The target is an exosome protein from the archaeal group Candidatus Woesearchaeota, or possibly one domain of it. Its binding site spans a face of β-strands and the adjoining loops, where aromatic and charged side chains lie together.

Target sequence: MRDVHSVTIRVFAKPEEDASKILEGLKALIPFDLEEEKVKIEVDRALGFNERVIQVFTVRLKKASHTNAFLKFLKEKLGRKQCELLYAQKESRFDEDEFAFFIRALKPAWIEKRNLVLTDSGNCYHIRLQLAAYPRKKEVAMERVKKLFKFDNSRS

Starting minibinder, 67 residues: NTKRVYRAFRELLEAMREGASREEVVRLFREFKRAARKYPRAFRQLFIRAEVLLSEYFGDDAYNFFF

Backbone model:
């Protein structure tokens, strides 16, 4: 039984930023070779305010092998304390309309040091987990979040 | 229909340009999102633009309540 149907990772590159470093950071969040696995990086350009051109990089993971590998990698990089923080904040991170769970990873820390740090800042890699809740109820979705991020309290 | 999606986007954009409250901008974005997801391929680019504008509008401030 899957915990998520898909993972979407998105990041913005402002005109004053180094887009190639941001793109390399996006690839580094994925624990497998995107070309070998035939996963493309979507590149879009959109106008922000004052006619600023913003680049938008998106990766979509839909296969179970891809989402499982990503979630394992994500939990390893977050470590226990940050996973527990995500679980404690589960209500504020959950979108009832889409049954999605949102995680934000601080962009400079990842780009510069490969340090995966949770943030509330918009200066981040956006990670969206589409939760596999059947039946489609909030309590079922919250059990998926618990399975993903709550650590076992057993001492042995 | 598709005209509702463009109307919702325009309302969102105008609210941001006028300096509307965070609560009002979030409400308008949620309304736009609900309308646009009925036609996900047709409004892909418009949705991306809305997310970019939101990101700029809120900047480095708390983003966890936007979805």

The binder meets this site mainly through its second and third helices and its C-terminal loop. Nothing here is measured in the laboratory: all structures and effects on binding are computed. Each design mutates the running best, initially the starting sequence, and is compared with it. Mutations always refer to the binder.

The first design is R34N/D60Y. R34 in helix 2 forms a salt bridge with target D97, while D60 in the loop only grazes target S121, G122 and N123. The pair is predicted to be deleterious and is dropped. Y60 gains contact with target F12, K14 and G122, but N34 loses hold of the target, and binder Y63 loses its backbone hydrogen bond to target D120. These losses may outweigh the added aromatic contact.

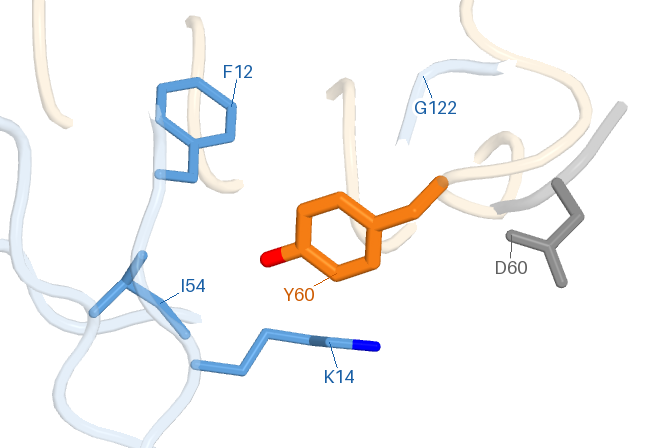
D60Y near target F12, K14, I54 and G122, with the old binder overlaid on the new pose, the old side chain gray, the new one orange and target residues blue. Each close-up shows one of several predicted models, with close polar atoms joined by dashes; the description keeps to bonds found in a majority of the models.

F47S replaces a helix 3 phenylalanine that has no persistent contact with the target. It is expected to enhance affinity and becomes the running best. S47 also stays clear of the target. Elsewhere, binder R30 pairs with target D97 and binder R49 rests against target L47, while binder K33 releases target D95. Any benefit appears indirect, and the contacts do not establish its cause.

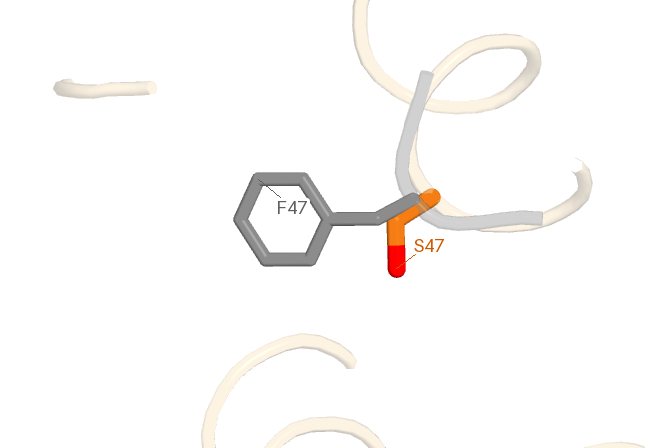
F47S, with no target residue near enough to be drawn.

I48E alters a helix 3 residue lying against target D44 and V56. The design is inferior by the score and is not kept. E48 touches the same residues but brings a negative charge close to D44, and the salt bridge from binder R44 to target E42 disappears. Repulsion between the carboxylates is a likely cause.

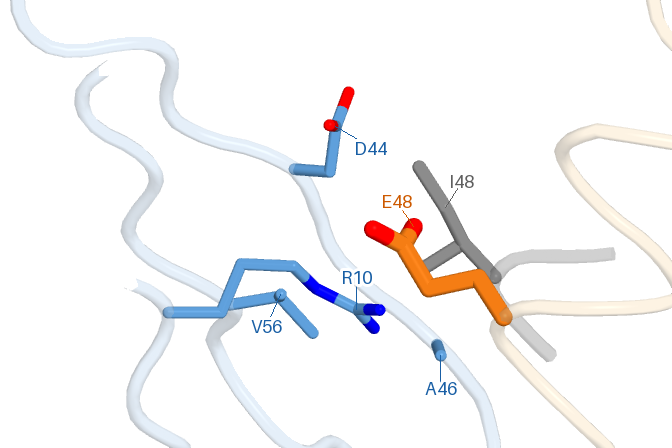
I48E with target R10, D44, A46 and V56.

In Y57E/F65Y, the original helix 3 tyrosine brushes target F49, and the loop phenylalanine hydrogen-bonds through its backbone to target R104. The combination is predicted to destabilize the complex greatly and is discarded. E57 remains at the edge of F49, whereas Y65 disengages from the target. A disturbed loop or a poorly placed charge could be responsible.

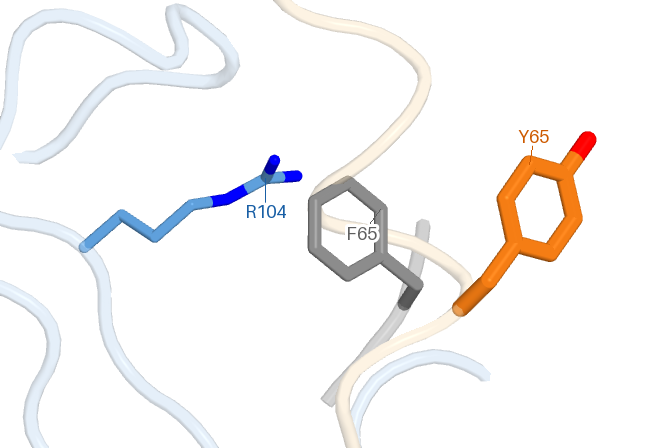
F65Y with target R104.

L53I/D60P changes a helix 3 leucine resting on target G48 and F49, along with an aspartate whose backbone now hydrogen-bonds to target S121. A large reduction in affinity is expected, so the running best stands. I53 keeps the leucine's partners, and P60 touches S121 without the hydrogen bond. Proline lacks an amide hydrogen and restricts the backbone, while β-branched isoleucine suits helices less well than leucine; either could contribute.

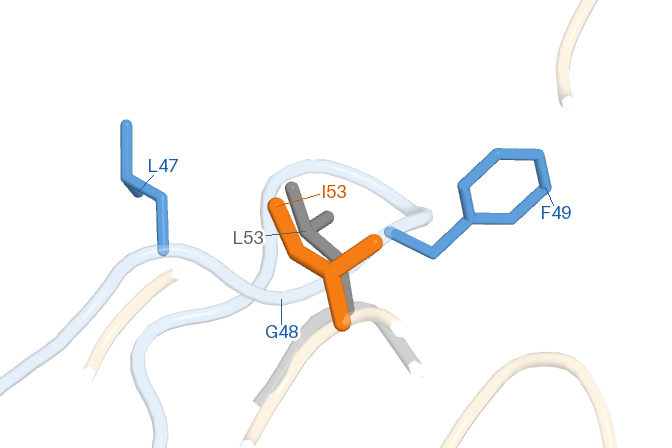
L53I with target L47, G48 and F49.

M16Q substitutes a helix 1 methionine that contacts target F49. The mutation is predicted to be neutral and is not adopted. Q16 still lies against the ring, suggesting that a polar side chain of similar length can serve here.

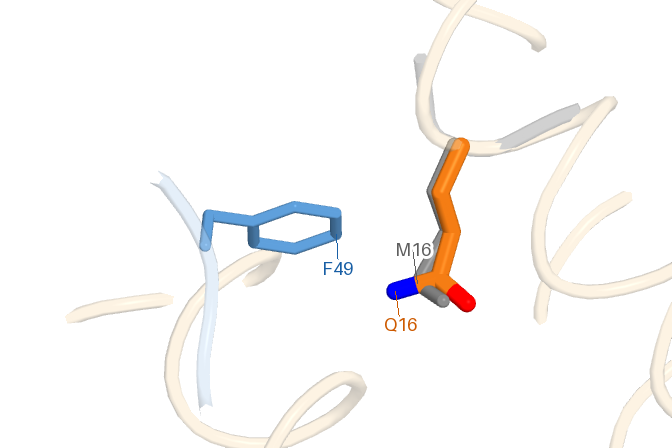
M16Q with target F49.

Next is E56L, in helix 3. The glutamate sits against target G48 and F49, hydrogen-bonds to the F49 backbone and forms a salt bridge with target R52. Leucine is expected to reduce affinity and is set aside. It contacts target K14, F49 and I54 but can make neither polar interaction, and in this background the added packing apparently fails to compensate.

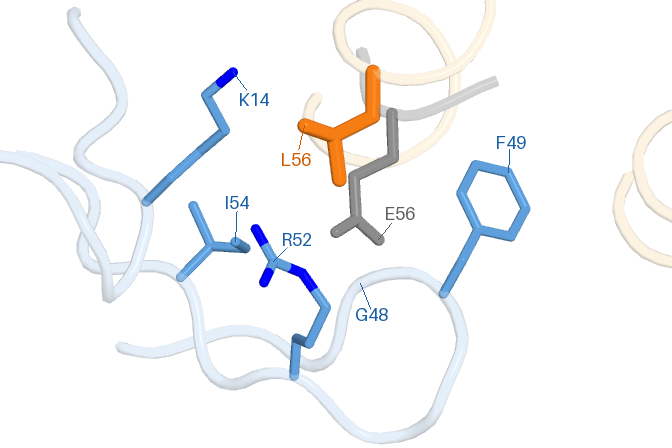
E56L with target K14, G48, F49, R52 and I54.

Q45L/S55Y modifies helix 3, where Q45 currently has no lasting target contact and S55 touches target F12. This design is superior by the score and takes over as the running best. L45 only skims target D44, but Y55 spreads across target F12, K14 and I54. Binder D60 also gains a salt bridge to K14, although binder R44 loses its bridge to target E42. The broader coverage by tyrosine is a plausible explanation, but neither mutation is tried alone.

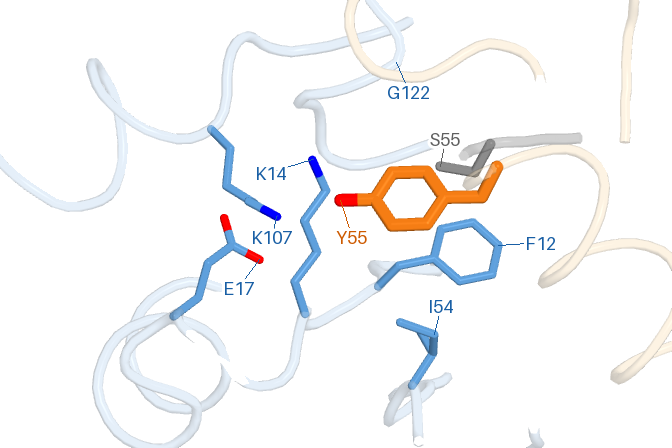
S55Y with target F12, K14, E17, I54, K107 and G122.

L45M/E56A replaces the leucine beside target D44 and the glutamate that bonds to target F49 and R52 and now also touches target I54. The pair is predicted to be strongly deleterious and is rejected. M45 stays peripheral, while A56 retains only contact with F49. Losing both the polar bonds and much of the packing at position 56 is the more likely cause.

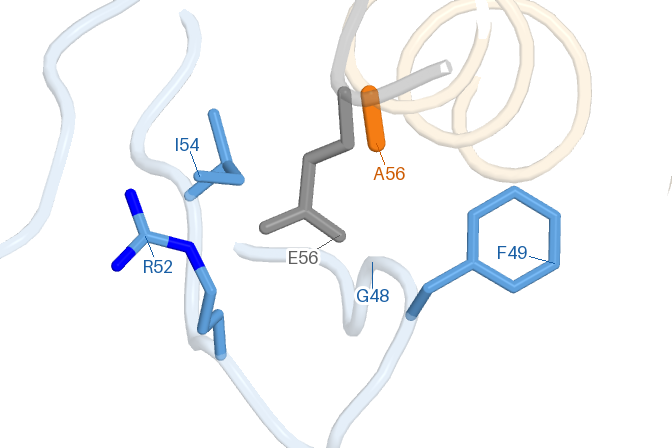
E56A with target G48, F49, R52 and I54.

E56L/A62P revisits that glutamate, still bonded to target F49 and R52, and changes a loop alanine in slight contact with target D120. Affinity is expected to remain about the same, and the design is not carried forward. L56 gives up the polar bonds but keeps contact with target G48, F49 and I54, while P62 grazes target D120 and S121. Leucine's cost thus seems to depend on context: either the proline or the earlier Q45L/S55Y may offset it.

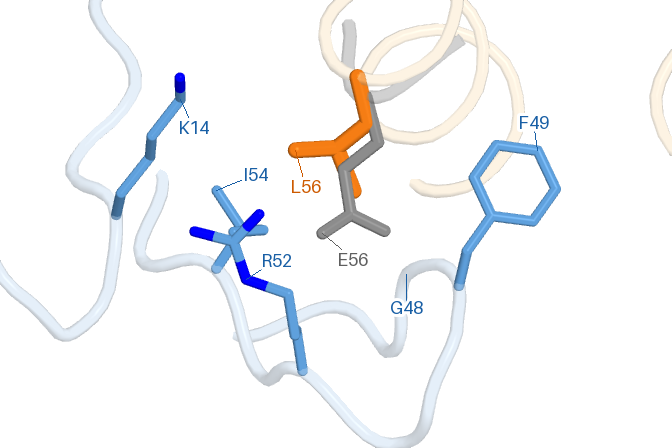
E56L with target K14, G48, F49, R52 and I54.

R34Y/L53M exchanges the arginine paired with target D97 and the leucine on target G48 and F49. The complex is predicted to be greatly destabilized, and both mutations are dropped. Y34 makes no sustained contact, M53 keeps the leucine's partners, and binder D60 loses its bridge to target K14. The missing charge pairs may account for this, although methionine could also fit less well.

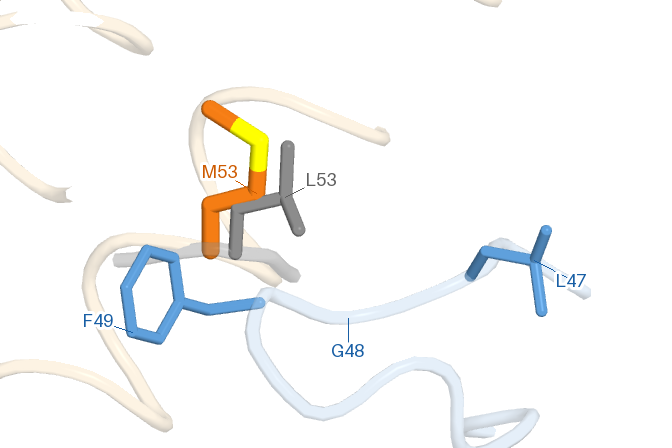
L53M with target L47, G48 and F49.

V52I adds a methylene group to a helix 3 valine nestled among target F12, A46 and I54. It is far inferior by the score and is not retained. I52 additionally reaches target V56, but the binder's tail loses contacts: F65 with target R104, F66 with target F102 and F67 with target F12. The space probably fits valine closely, so extra bulk may shift the binder and loosen its tail.

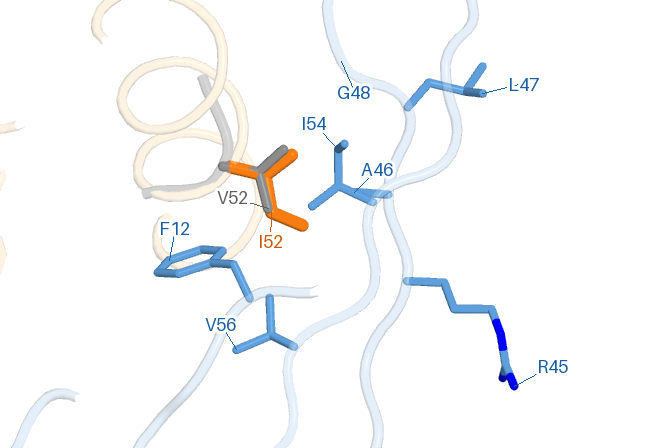
V52I with target F12, R45, A46, L47, G48, I54 and V56.

F66I replaces a tail phenylalanine lying against target R93 and F102. The mutation is predicted to be deleterious and is discarded. I66 leaves both residues and only brushes target R104. A flat ring can lie along arginine and aromatic side chains, which the shorter, branched isoleucine presumably cannot match.

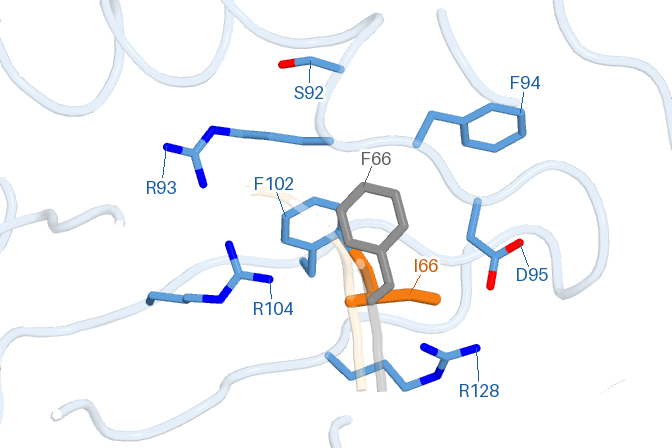
F66I with target S92, R93, F94, D95, F102, R104 and R128.

F67Q changes the terminal residue, which contacts target F12 and H126. Lower affinity is expected, leaving the running best in place. Q67 makes only a glancing contact with target S92, suggesting that the ring helps secure the end of the chain.

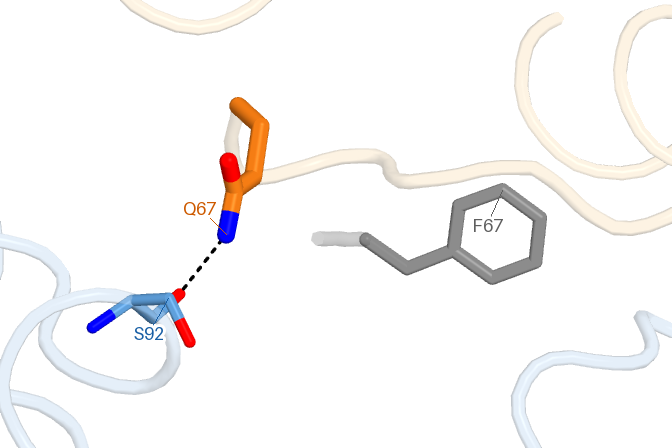
F67Q with target S92, the old binder overlaid on the new pose.

In R37T/I48M, the original helix 2 arginine bonds to the backbone of target D97 and pairs with target E98, while the isoleucine touches target D44. The design is predicted to destabilize the complex severely and is rejected. T37 scarcely reaches E98, whereas M48 contacts target D44 and V56. Loss of the long cationic side chain at the acidic loop seems the likelier cause, though the effects are not separated.

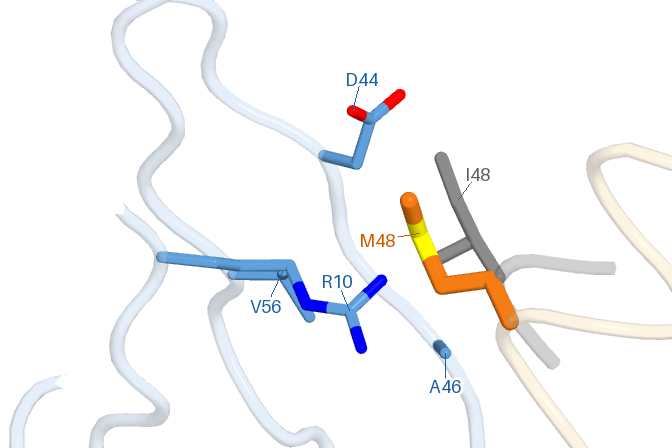
I48M with target R10, D44, A46 and V56.

E51D/D60Q alters two acidic residues. E51 in helix 3 pairs with target R10 and touches target F12; D60 pairs with target K14 and contacts target S121 and N123. The combination is inferior by the score and is not kept. D51 preserves the glutamate's interactions, but Q60 trades those of the aspartate for a backbone hydrogen bond to target G122. The lost K14 salt bridge may matter, as may the shorter reach at position 51.

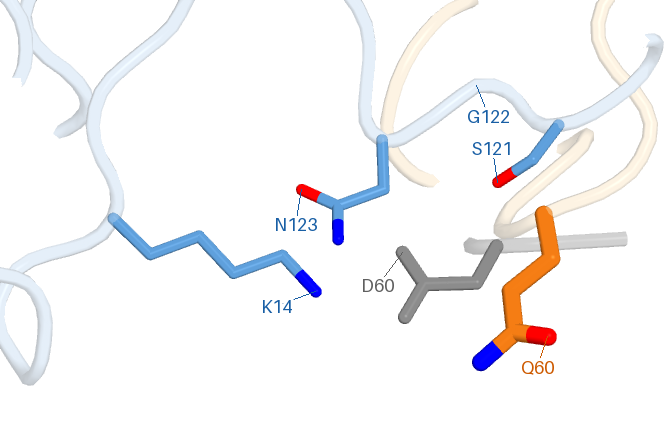
D60Q with target K14, S121, G122 and N123.

E51Q/N64D changes the same glutamate, beside target R10 and F12, and a loop asparagine with no stable target contact. The pair is predicted to be beneficial and becomes the running best. Q51 hydrogen-bonds to R10 and stays against F12, while D64 remains unengaged. Binder R37 gains a salt bridge to target D97, and binder D61 a backbone hydrogen bond to target G122. A charge at position 51 appears dispensable, but the gain cannot be assigned to either mutation.

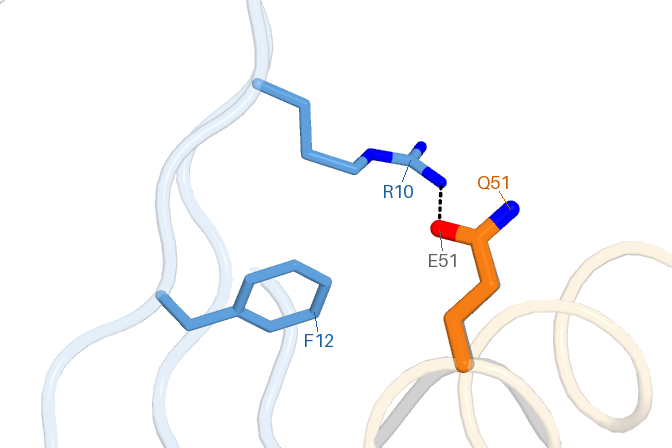
E51Q with target R10 and F12.

The overall best design carries Q45L/F47S/E51Q/S55Y/N64D. It is far superior to the start by the score, and its interface is predicted with confidence.

Final sequence: NTKRVYRAFRELLEAMREGASREEVVRLFREFKRAARKYPRAFRLLSIRAQVLLYEYFGDDAYDFFF

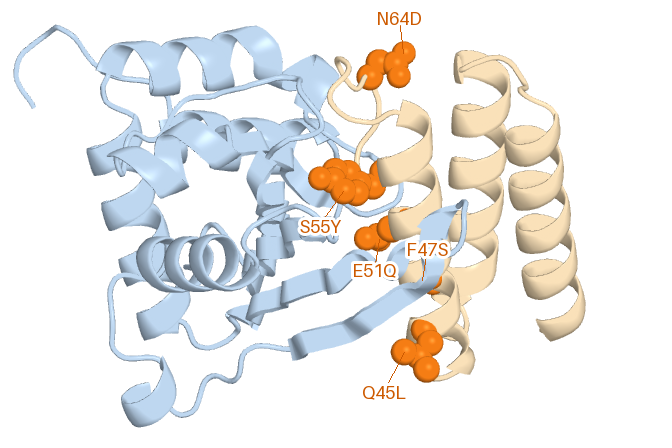
The final complex, with the target pale blue, the binder pale orange and side chains that differ from the start as orange spheres.

The predictions favor a closely fitted helix 3, with valine at 52 among target F12, A46 and I54, and an uncharged side chain such as isoleucine at 48 beside target D44. Evidence from paired mutations also supports leucine at 53 on target G48 and F49, tyrosine at 55 over target F12, K14 and I54, and a hydrogen-bonding glutamine at 51 facing target R10. Glutamate at 56 suits target R52 and the F49 backbone, although leucine is tolerated in one context.

Around this core, the predictions favor phenylalanines at 66 and 67, against target R93/F102 and F12/H126 respectively. Arginines at 34 and 37 for target D97 and E98, and aspartate at 60 for target K14, also appear preferable, though they are only ever changed alongside other residues. The changes to avoid are extra bulk at 52, a negative charge at 48, loss of the terminal aromatic rings and, probably, truncation at 56 or removal of the arginines facing the acidic loop.